# Side-chain replacements in a nanobody against an archaeal PIN domain

A surface that mixes charged side chains, hydrophobic groups and exposed backbone poses a chemical problem: a binder must cover the apolar parts while compensating the polar ones for the water it displaces. The site examined here lay on an archaeal PIN domain-containing protein. All structures, and all judgments of whether binding rose, fell or held, were computed rather than measured.

Target sequence: METSYKVVLDTNFIMIPFQFGVDIKAELDRILGFRYELCIPESVLKELEGISKEKSKSGRAARASLEMKKDLTVIPGNGNADDALLALASKDTIICTNDKVLKEKIKRKGAPLIYLRQKKYLALD

Starting nanobody: QVQLVESGGGLVQTGDSLRLSCAASGRTSSIGTMGWFRQAPGKERELVAAILVKFGRTYYADFAKGRFTISRDNAKNMLYLRMSSLKPEDTAVYYCAAIDPLLRTSGEGGYLYWGQGTQVTVSS

Structure prediction before any mutation:
Amino acid sequence: METSYKVVLDTNFIMIPFQFGVDIKAELDRILGFRYELCIPESVLKELEGISKEKSKSGRAARASLEMKKDLTVIPGNGNADDALLALASKDTIICTNDKVLKEKIKRKGAPLIYLRQKKYLALD
Amino acid sequence: QVQLVESGGGLVQTGDSLRLSCAASGRTSSIGTMGWFRQAPGKERELVAAILVKFGRTYYADFAKGRFTISRDNAKNMLYLRMSSLKPEDTAVYYCAAIDPLLRTSGEGGYLYWGQGTQVTVSS
Repeated sequence: METSYKVVLDTNFIMIPFQFGVDIKAELDRILGFRYELCIPESVLKELEGISKEKSKSGRAARASLEMKKDLTVIPGNGNADDALLALASKDTIICTNDKVLKEKIKRKGAPLIYLRQKKYLALD
Repeated sequence: QVQLVESGGGLVQTGDSLRLSCAASGRTSSIGTMGWFRQAPGKERELVAAILVKFGRTYYADFAKGRFTISRDNAKNMLYLRMSSLKPEDTAVYYCAAIDPLLRTSGEGGYLYWGQGTQVTVSS
């Protein structure tokens, strides 16, 4: 039986390539060194769709990010995006977020997380 | 400036167990992932198992699941691969490797530090 480790993105994280020019997939491949499944919660997808309707830099980034969703697995879930991400923080899941509050909650669970450092690189904590 | 040295290889029979060791030295504090790779003659090098050092979270290639166990002794800076139920197709040179996420140069999945390898030969 094959087991796929999941890497789950929050809303702001999926927009990083279009906001900062950082290739998230390449960085994840580099720092992890093993196979994984790239995922977003359904609530993150909905949030991204909402942002995509804005006439703003964030709206453009969200629209571009949505074109990449064919490369992502959508995870069903209840509640808001932060609650969904925290619930997924587990043994077989790595959460990608820059949200300071969410990062602290994930750390308290003893679960791994990935964040953007210096607007240039991904780091594992 | 990380040095990796493998040991524990040798000649064994089908069905035997063997434990490989990898001693890591130098500036190891920023290492995020360590792994074992293997390369049989004429074949591409392939990942056997990996571990997230800080969290102890492990990954196994399909052929290794259920037979091989990767583990780490953080106090001794040692990485292990316990191999059981060995088969002739496990014959290969086994390499210890490591990722320092602060190093941005390309490598096989970001693995830039490599040991010289230890031979494992499994006879019928």

Numbering is sequential along each chain and follows no antibody scheme. Each round modified the best design so far, termed the reference.

## Round 1: T33→V and R57→M

Binder T33, in CDR1, hydrogen-bonded to the backbone of target L32, while R57, in CDR2, lay against target Y5 and formed a salt bridge with D92. Per the model, T33→V with R57→M probably impaired recognition of the target.

V33 rested on L32, and M57 contacted target Y5, K91, D92 and I94. Losing the threonine hydroxyl may have been costly, although neither replacement was tested alone.

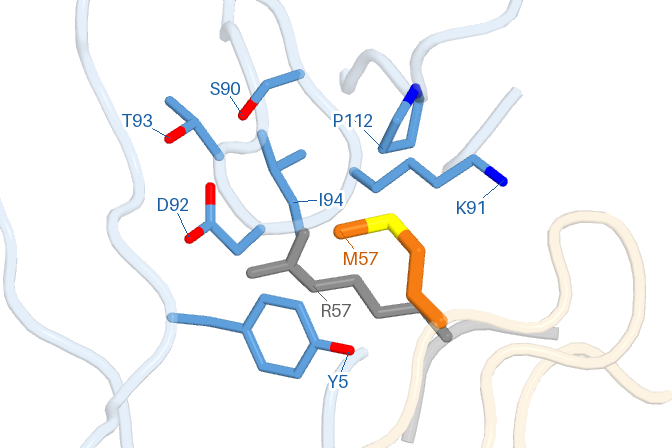
R57→M near target Y5, D92 and I94, with the old side chain gray, the new one orange and target residues blue. These views use one predicted model apiece and draw its polar contacts as dashes; only those that persist from model to model count as bonds in the text.

## Round 2: L102→I and Y111→H

In CDR3, binder L102 grazed target R117, while Y111 covered target G33 and hydrogen-bonded to its backbone. With L102→I and Y111→H, predicted binding fell far below the reference.

The variant could not be placed reliably, so no contacts were available to explain the loss.

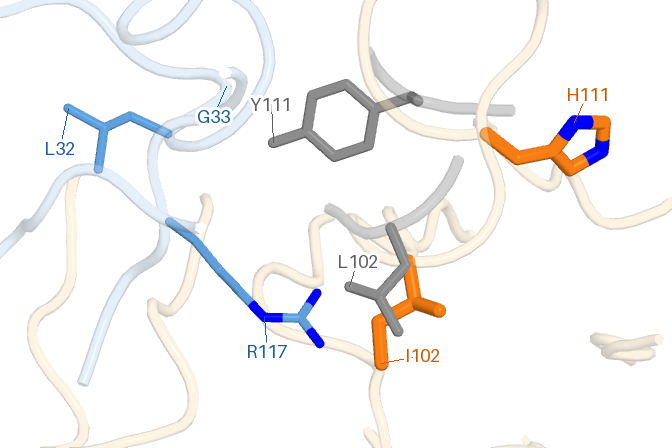
Y111→H and L102→I overlaid on the reference pose, near target L32, G33 and R117.

## Round 3: R57→E and R104→Q

Binder R57 paired with target D92, while R104, in CDR3, paired with target E27, touched Y121 and lay near the like-charged R30. When introduced together, R57→E and R104→Q severely impaired modelled binding.

E57 contacted target Y5 and K91, Q104 only skimmed R30, and binder T33 lost its hydrogen bond. A carboxylate near D92 was plausibly unfavorable, and little replaced the two salt bridges.

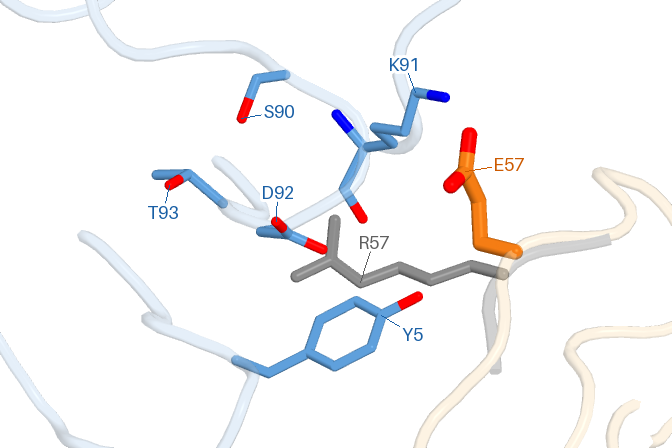
R57→E beside target Y5, K91 and D92.

## Round 4: L52→R and D100→N

Binder L52, in CDR2, lay against target F34, whereas D100, in CDR3, scarcely reached target R30. The variant with L52→R and D100→N was predicted to bind much more weakly than the reference.

No dependable pose emerged. A charge beside the F34 ring may have been poorly tolerated.

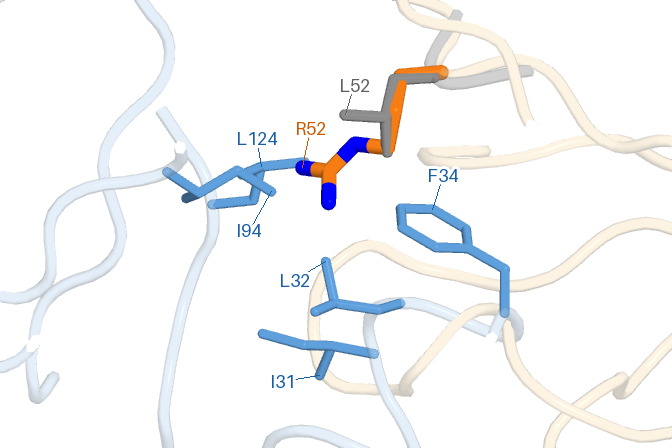
L52→R overlaid on the reference pose, near target L32, F34 and I94.

## Round 5: L52→D and I99→E

Binder L52 and I99 made hydrophobic contacts with target F34 and I31, respectively. With L52→D and I99→E, the binder was expected to bind far less avidly.

Its placement was uncertain. Carboxylates are costly to dehydrate and probably suited these apolar partners poorly.

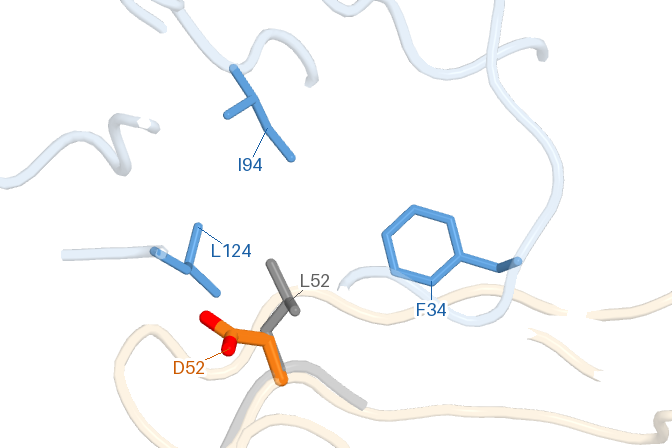
L52→D overlaid on the reference pose, near target F34, I94 and L124.

## Round 6: L102→F and Y111→R

Binder L102 lay just within reach of target R117, and Y111 engaged target G33. With L102→F and Y111→R in place, the binder greatly underperformed the reference in the prediction.

The model settled on no clear complex. As in round 2, removing the tyrosine may have mattered, but L102 had changed both times.

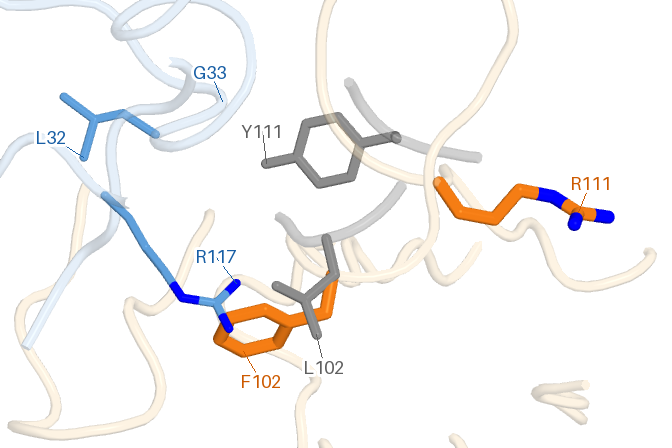
Y111→R and L102→F overlaid on the reference pose, near target L32, G33 and R117.

## Round 7: G109→L and G110→R

In CDR3, binder G109 brushed target D29, R30 and G33, and binder G110 brushed R30. Per the model, G109→L with G110→R probably impaired recognition severely.

No reliable pose was found. Arginine may have been repelled by R30, or the loop may have needed glycine's flexibility at position 110.

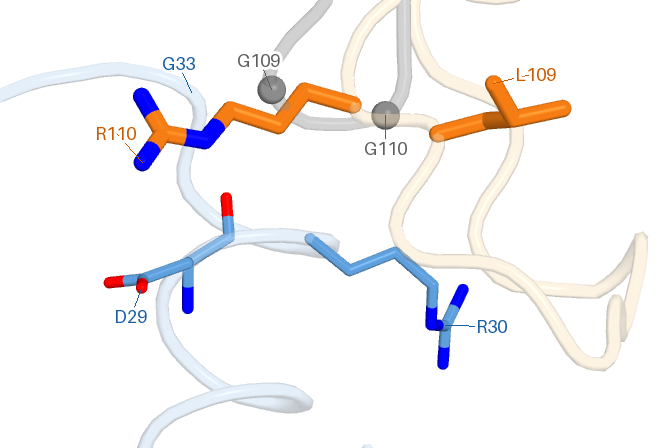
G109→L and G110→R overlaid on the reference pose, near target D29, R30 and G33.

## Round 8: K54→N and G110→D

Binder K54, in CDR2, formed a salt bridge with target D125, and binder G110 lightly touched target R30. With K54→N and G110→D, computed binding dropped sharply against the reference.

The pose was again unresolved. Both charges had now fared badly at position 110, suggesting a need for glycine, though removing the lysine could also have contributed.

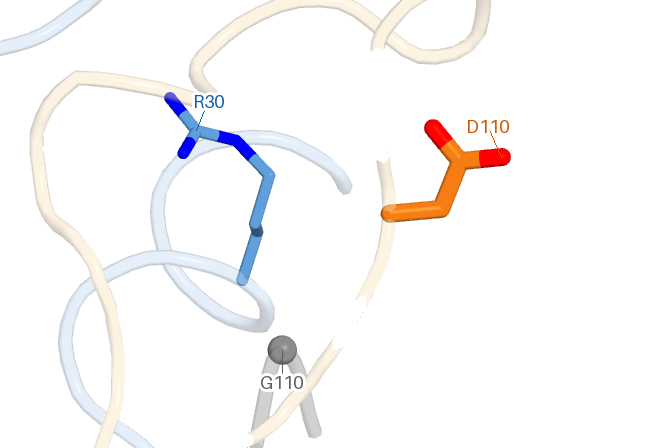
G110→D overlaid on the reference pose, beside target R30.

## Round 9: Y59→I and R104→Y

Binder Y59, in CDR2, rested on target F34 and R35, while R104 lay among target E27, R30 and Y121. When introduced together, Y59→I and R104→Y impaired predicted binding.

I59 contacted target Y5 and F34, and Y104 lay against E27, R30 and Y121. Binder T33 gained contact with target L32, but binder L103 lost its backbone hydrogen bond to R30. The smaller isoleucine's failure to reach R35 may have contributed.

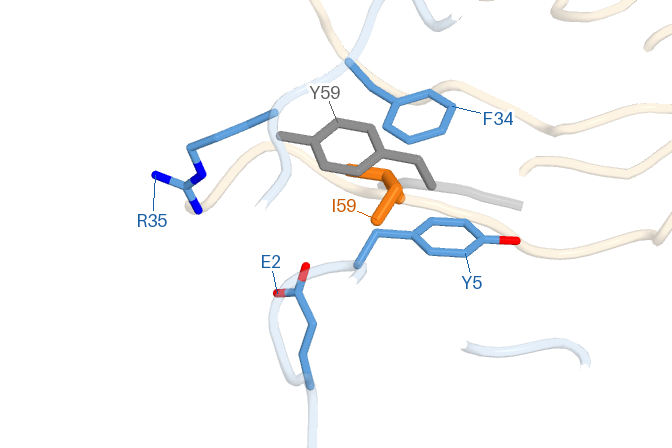
Y59→I beside target Y5, F34 and R35.

## Round 10: Y59→S and I99→T

Binder Y59 spanned target F34 and R35, and I99, in CDR3, met target I31. The variant with Y59→S and I99→T was predicted to bind far more weakly than the reference.

S59 retained only F34, and T99 hardly reached target R30 and I31. The smaller, polar side chains probably left this patch poorly covered.

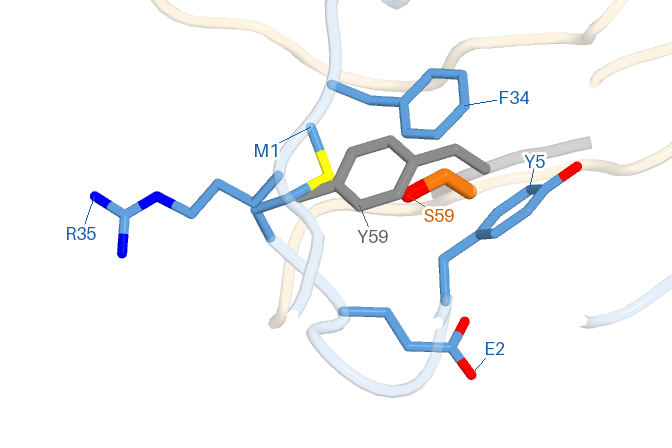
Y59→S beside target Y5, F34 and R35.

## Round 11: R57→M and R104→F

Binder R57 and R104 formed salt bridges with target D92 and E27, respectively. With R57→M and R104→F, the binder was expected to bind more avidly, and it became the reference.

M57 contacted target Y5, K91, D92, I94 and P112. F104 lay against target R30 and Y121, although binder L103 lost its backbone hydrogen bond. Broader packing and relief of repulsion near R30 may have outweighed the lost salt bridges. Since round 1 also contained R57→M, the contrast pointed to a benefit from F104, a penalty from V33, or both.

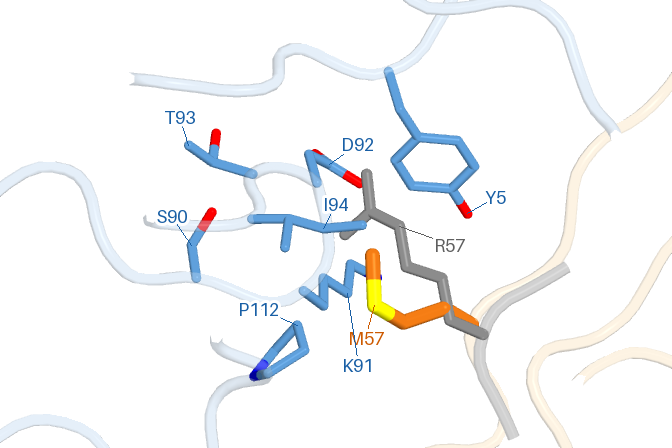
R57→M among target Y5, K91, D92, I94 and P112.

## Round 12: L102→P and F104→L

Binder L102 now had no persistent target contact, while F104 touched target R30 and Y121. With L102→P and F104→L in place, modelled binding fell far short of the reference.

No trustworthy pose resulted. Proline may have distorted CDR3, and leucine lacked the flat ring that had met R30.

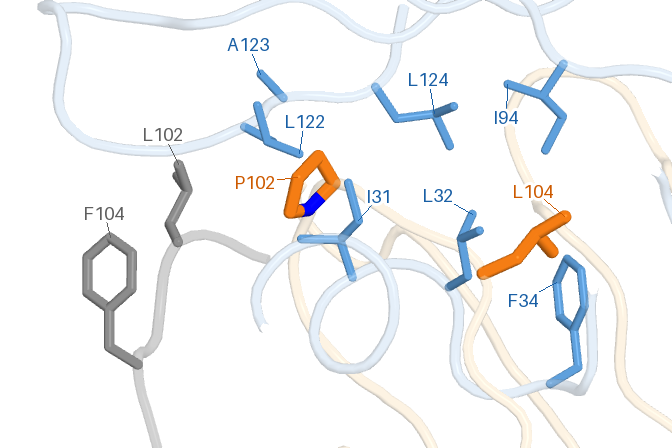
F104→L and L102→P overlaid on the reference pose, with target I31, L32, F34 and L124.

## Round 13: F55→Y and G109→Y

Binder F55, in CDR2, contacted target A111, P112 and D125, while G109 only grazed target R30. Per the model, F55→Y with G109→Y probably enhanced recognition, and both were carried forward.

Y55 kept A111 and P112 and hydrogen-bonded to the D125 backbone, while Y109 covered target D29, G33 and F34. Binder T33 gained a hydrogen bond to the target I31 backbone, L103 regained its bond to R30, and M57 exchanged target K91 for T93. Either the added hydroxyl or the added ring could have accounted for the gain.

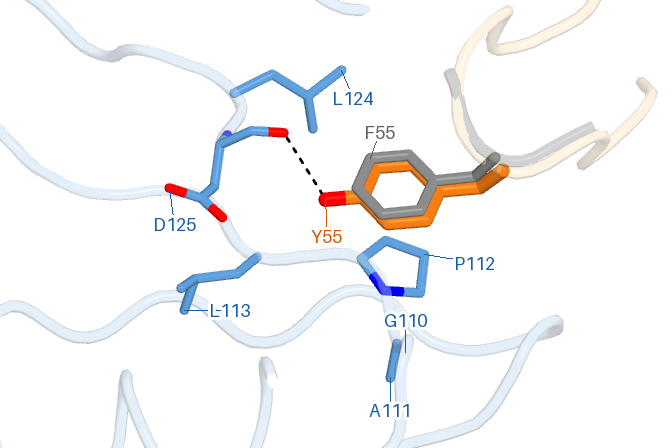
F55→Y beside target A111, P112 and D125.

## Round 14: M57→W and P101→Y

Binder M57 contacted target Y5, D92, T93 and I94. P101, in CDR3, rested on target I31 and hydrogen-bonded through its backbone to R30. With M57→W and P101→Y, predicted binding was sharply down against the reference.

Y101 kept the hydrogen bond but lost I31, and W57 exchanged T93 for target P112. Binder Y55 gained packing against target D125, but binder Y59 lost both its hydrogen bond and its packing with target R35. The bulkier rings may have disturbed the fit.

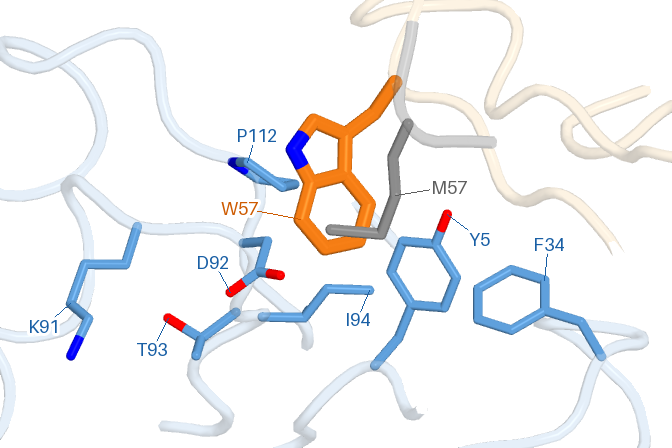
M57→W among target Y5, D92, I94 and P112.

## Round 15: M57→L and I99→N

Binder M57 lay across target Y5 and D92 to I94, and I99 touched target I31. When introduced together, M57→L and I99→N greatly impaired computed binding.

L57 contacted target Y5, K91 and P112, and N99 hydrogen-bonded to the backbone of target R30 and I31. Binder L52 lost target F34, and binder L103 and G110 lost their backbone hydrogen bonds with R30. The new polar contacts apparently could not offset these losses and the reduced hydrophobic packing.

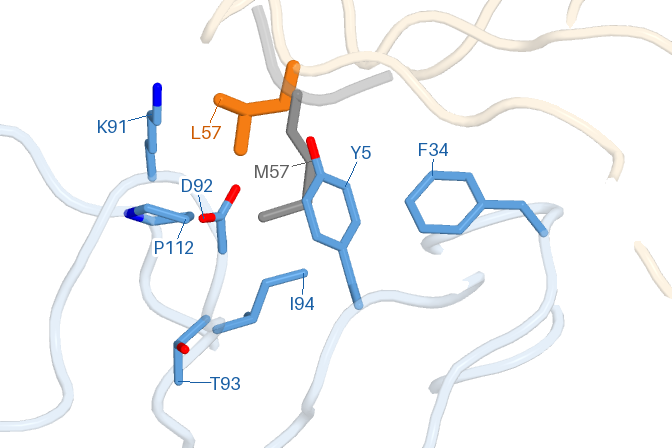
M57→L among target Y5, K91, I94 and P112.

## What the target asks of a binder

The best design came from round 13 and carried F55→Y, R57→M, R104→F and G109→Y. It was predicted to bind better than the starting nanobody, and its interface was modelled with moderate confidence.

Final sequence: QVQLVESGGGLVQTGDSLRLSCAASGRTSSIGTMGWFRQAPGKERELVAAILVKYGMTYYADFAKGRFTISRDNAKNMLYLRMSSLKPEDTAVYYCAAIDPLLFTSGEYGYLYWGQGTQVTVSS

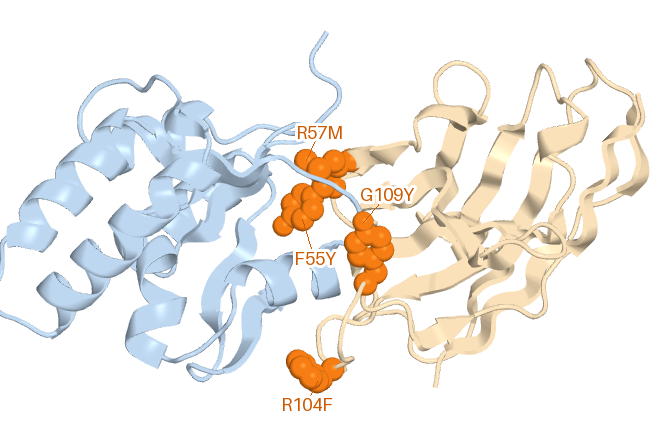
The final complex, with the target pale blue, the binder pale orange and side chains that differ from the start as orange spheres.

The predictions favored hydrophobic cover for target I31 and F34, supplied by binder L47, L52, Y59, I99 and P101. Around this core, the T33 and Y111 hydroxyls and the backbone of binder P101, L103 and G110 hydrogen-bonded to the target stretch from R30 to G33. The preferred binder also had flexible methionine at 57, phenylalanine at 104 against target R30, and tyrosines at 55 and 109. Because replacements came in pairs, these individual preferences remained inferences.

The predictions disfavored variants with charge at binder positions 52 or 110, polar residues at 99, smaller side chains at 59, or bulky rings at both 57 and 101. Variants lacking T33, or altering L102 together with Y111, also fared worse.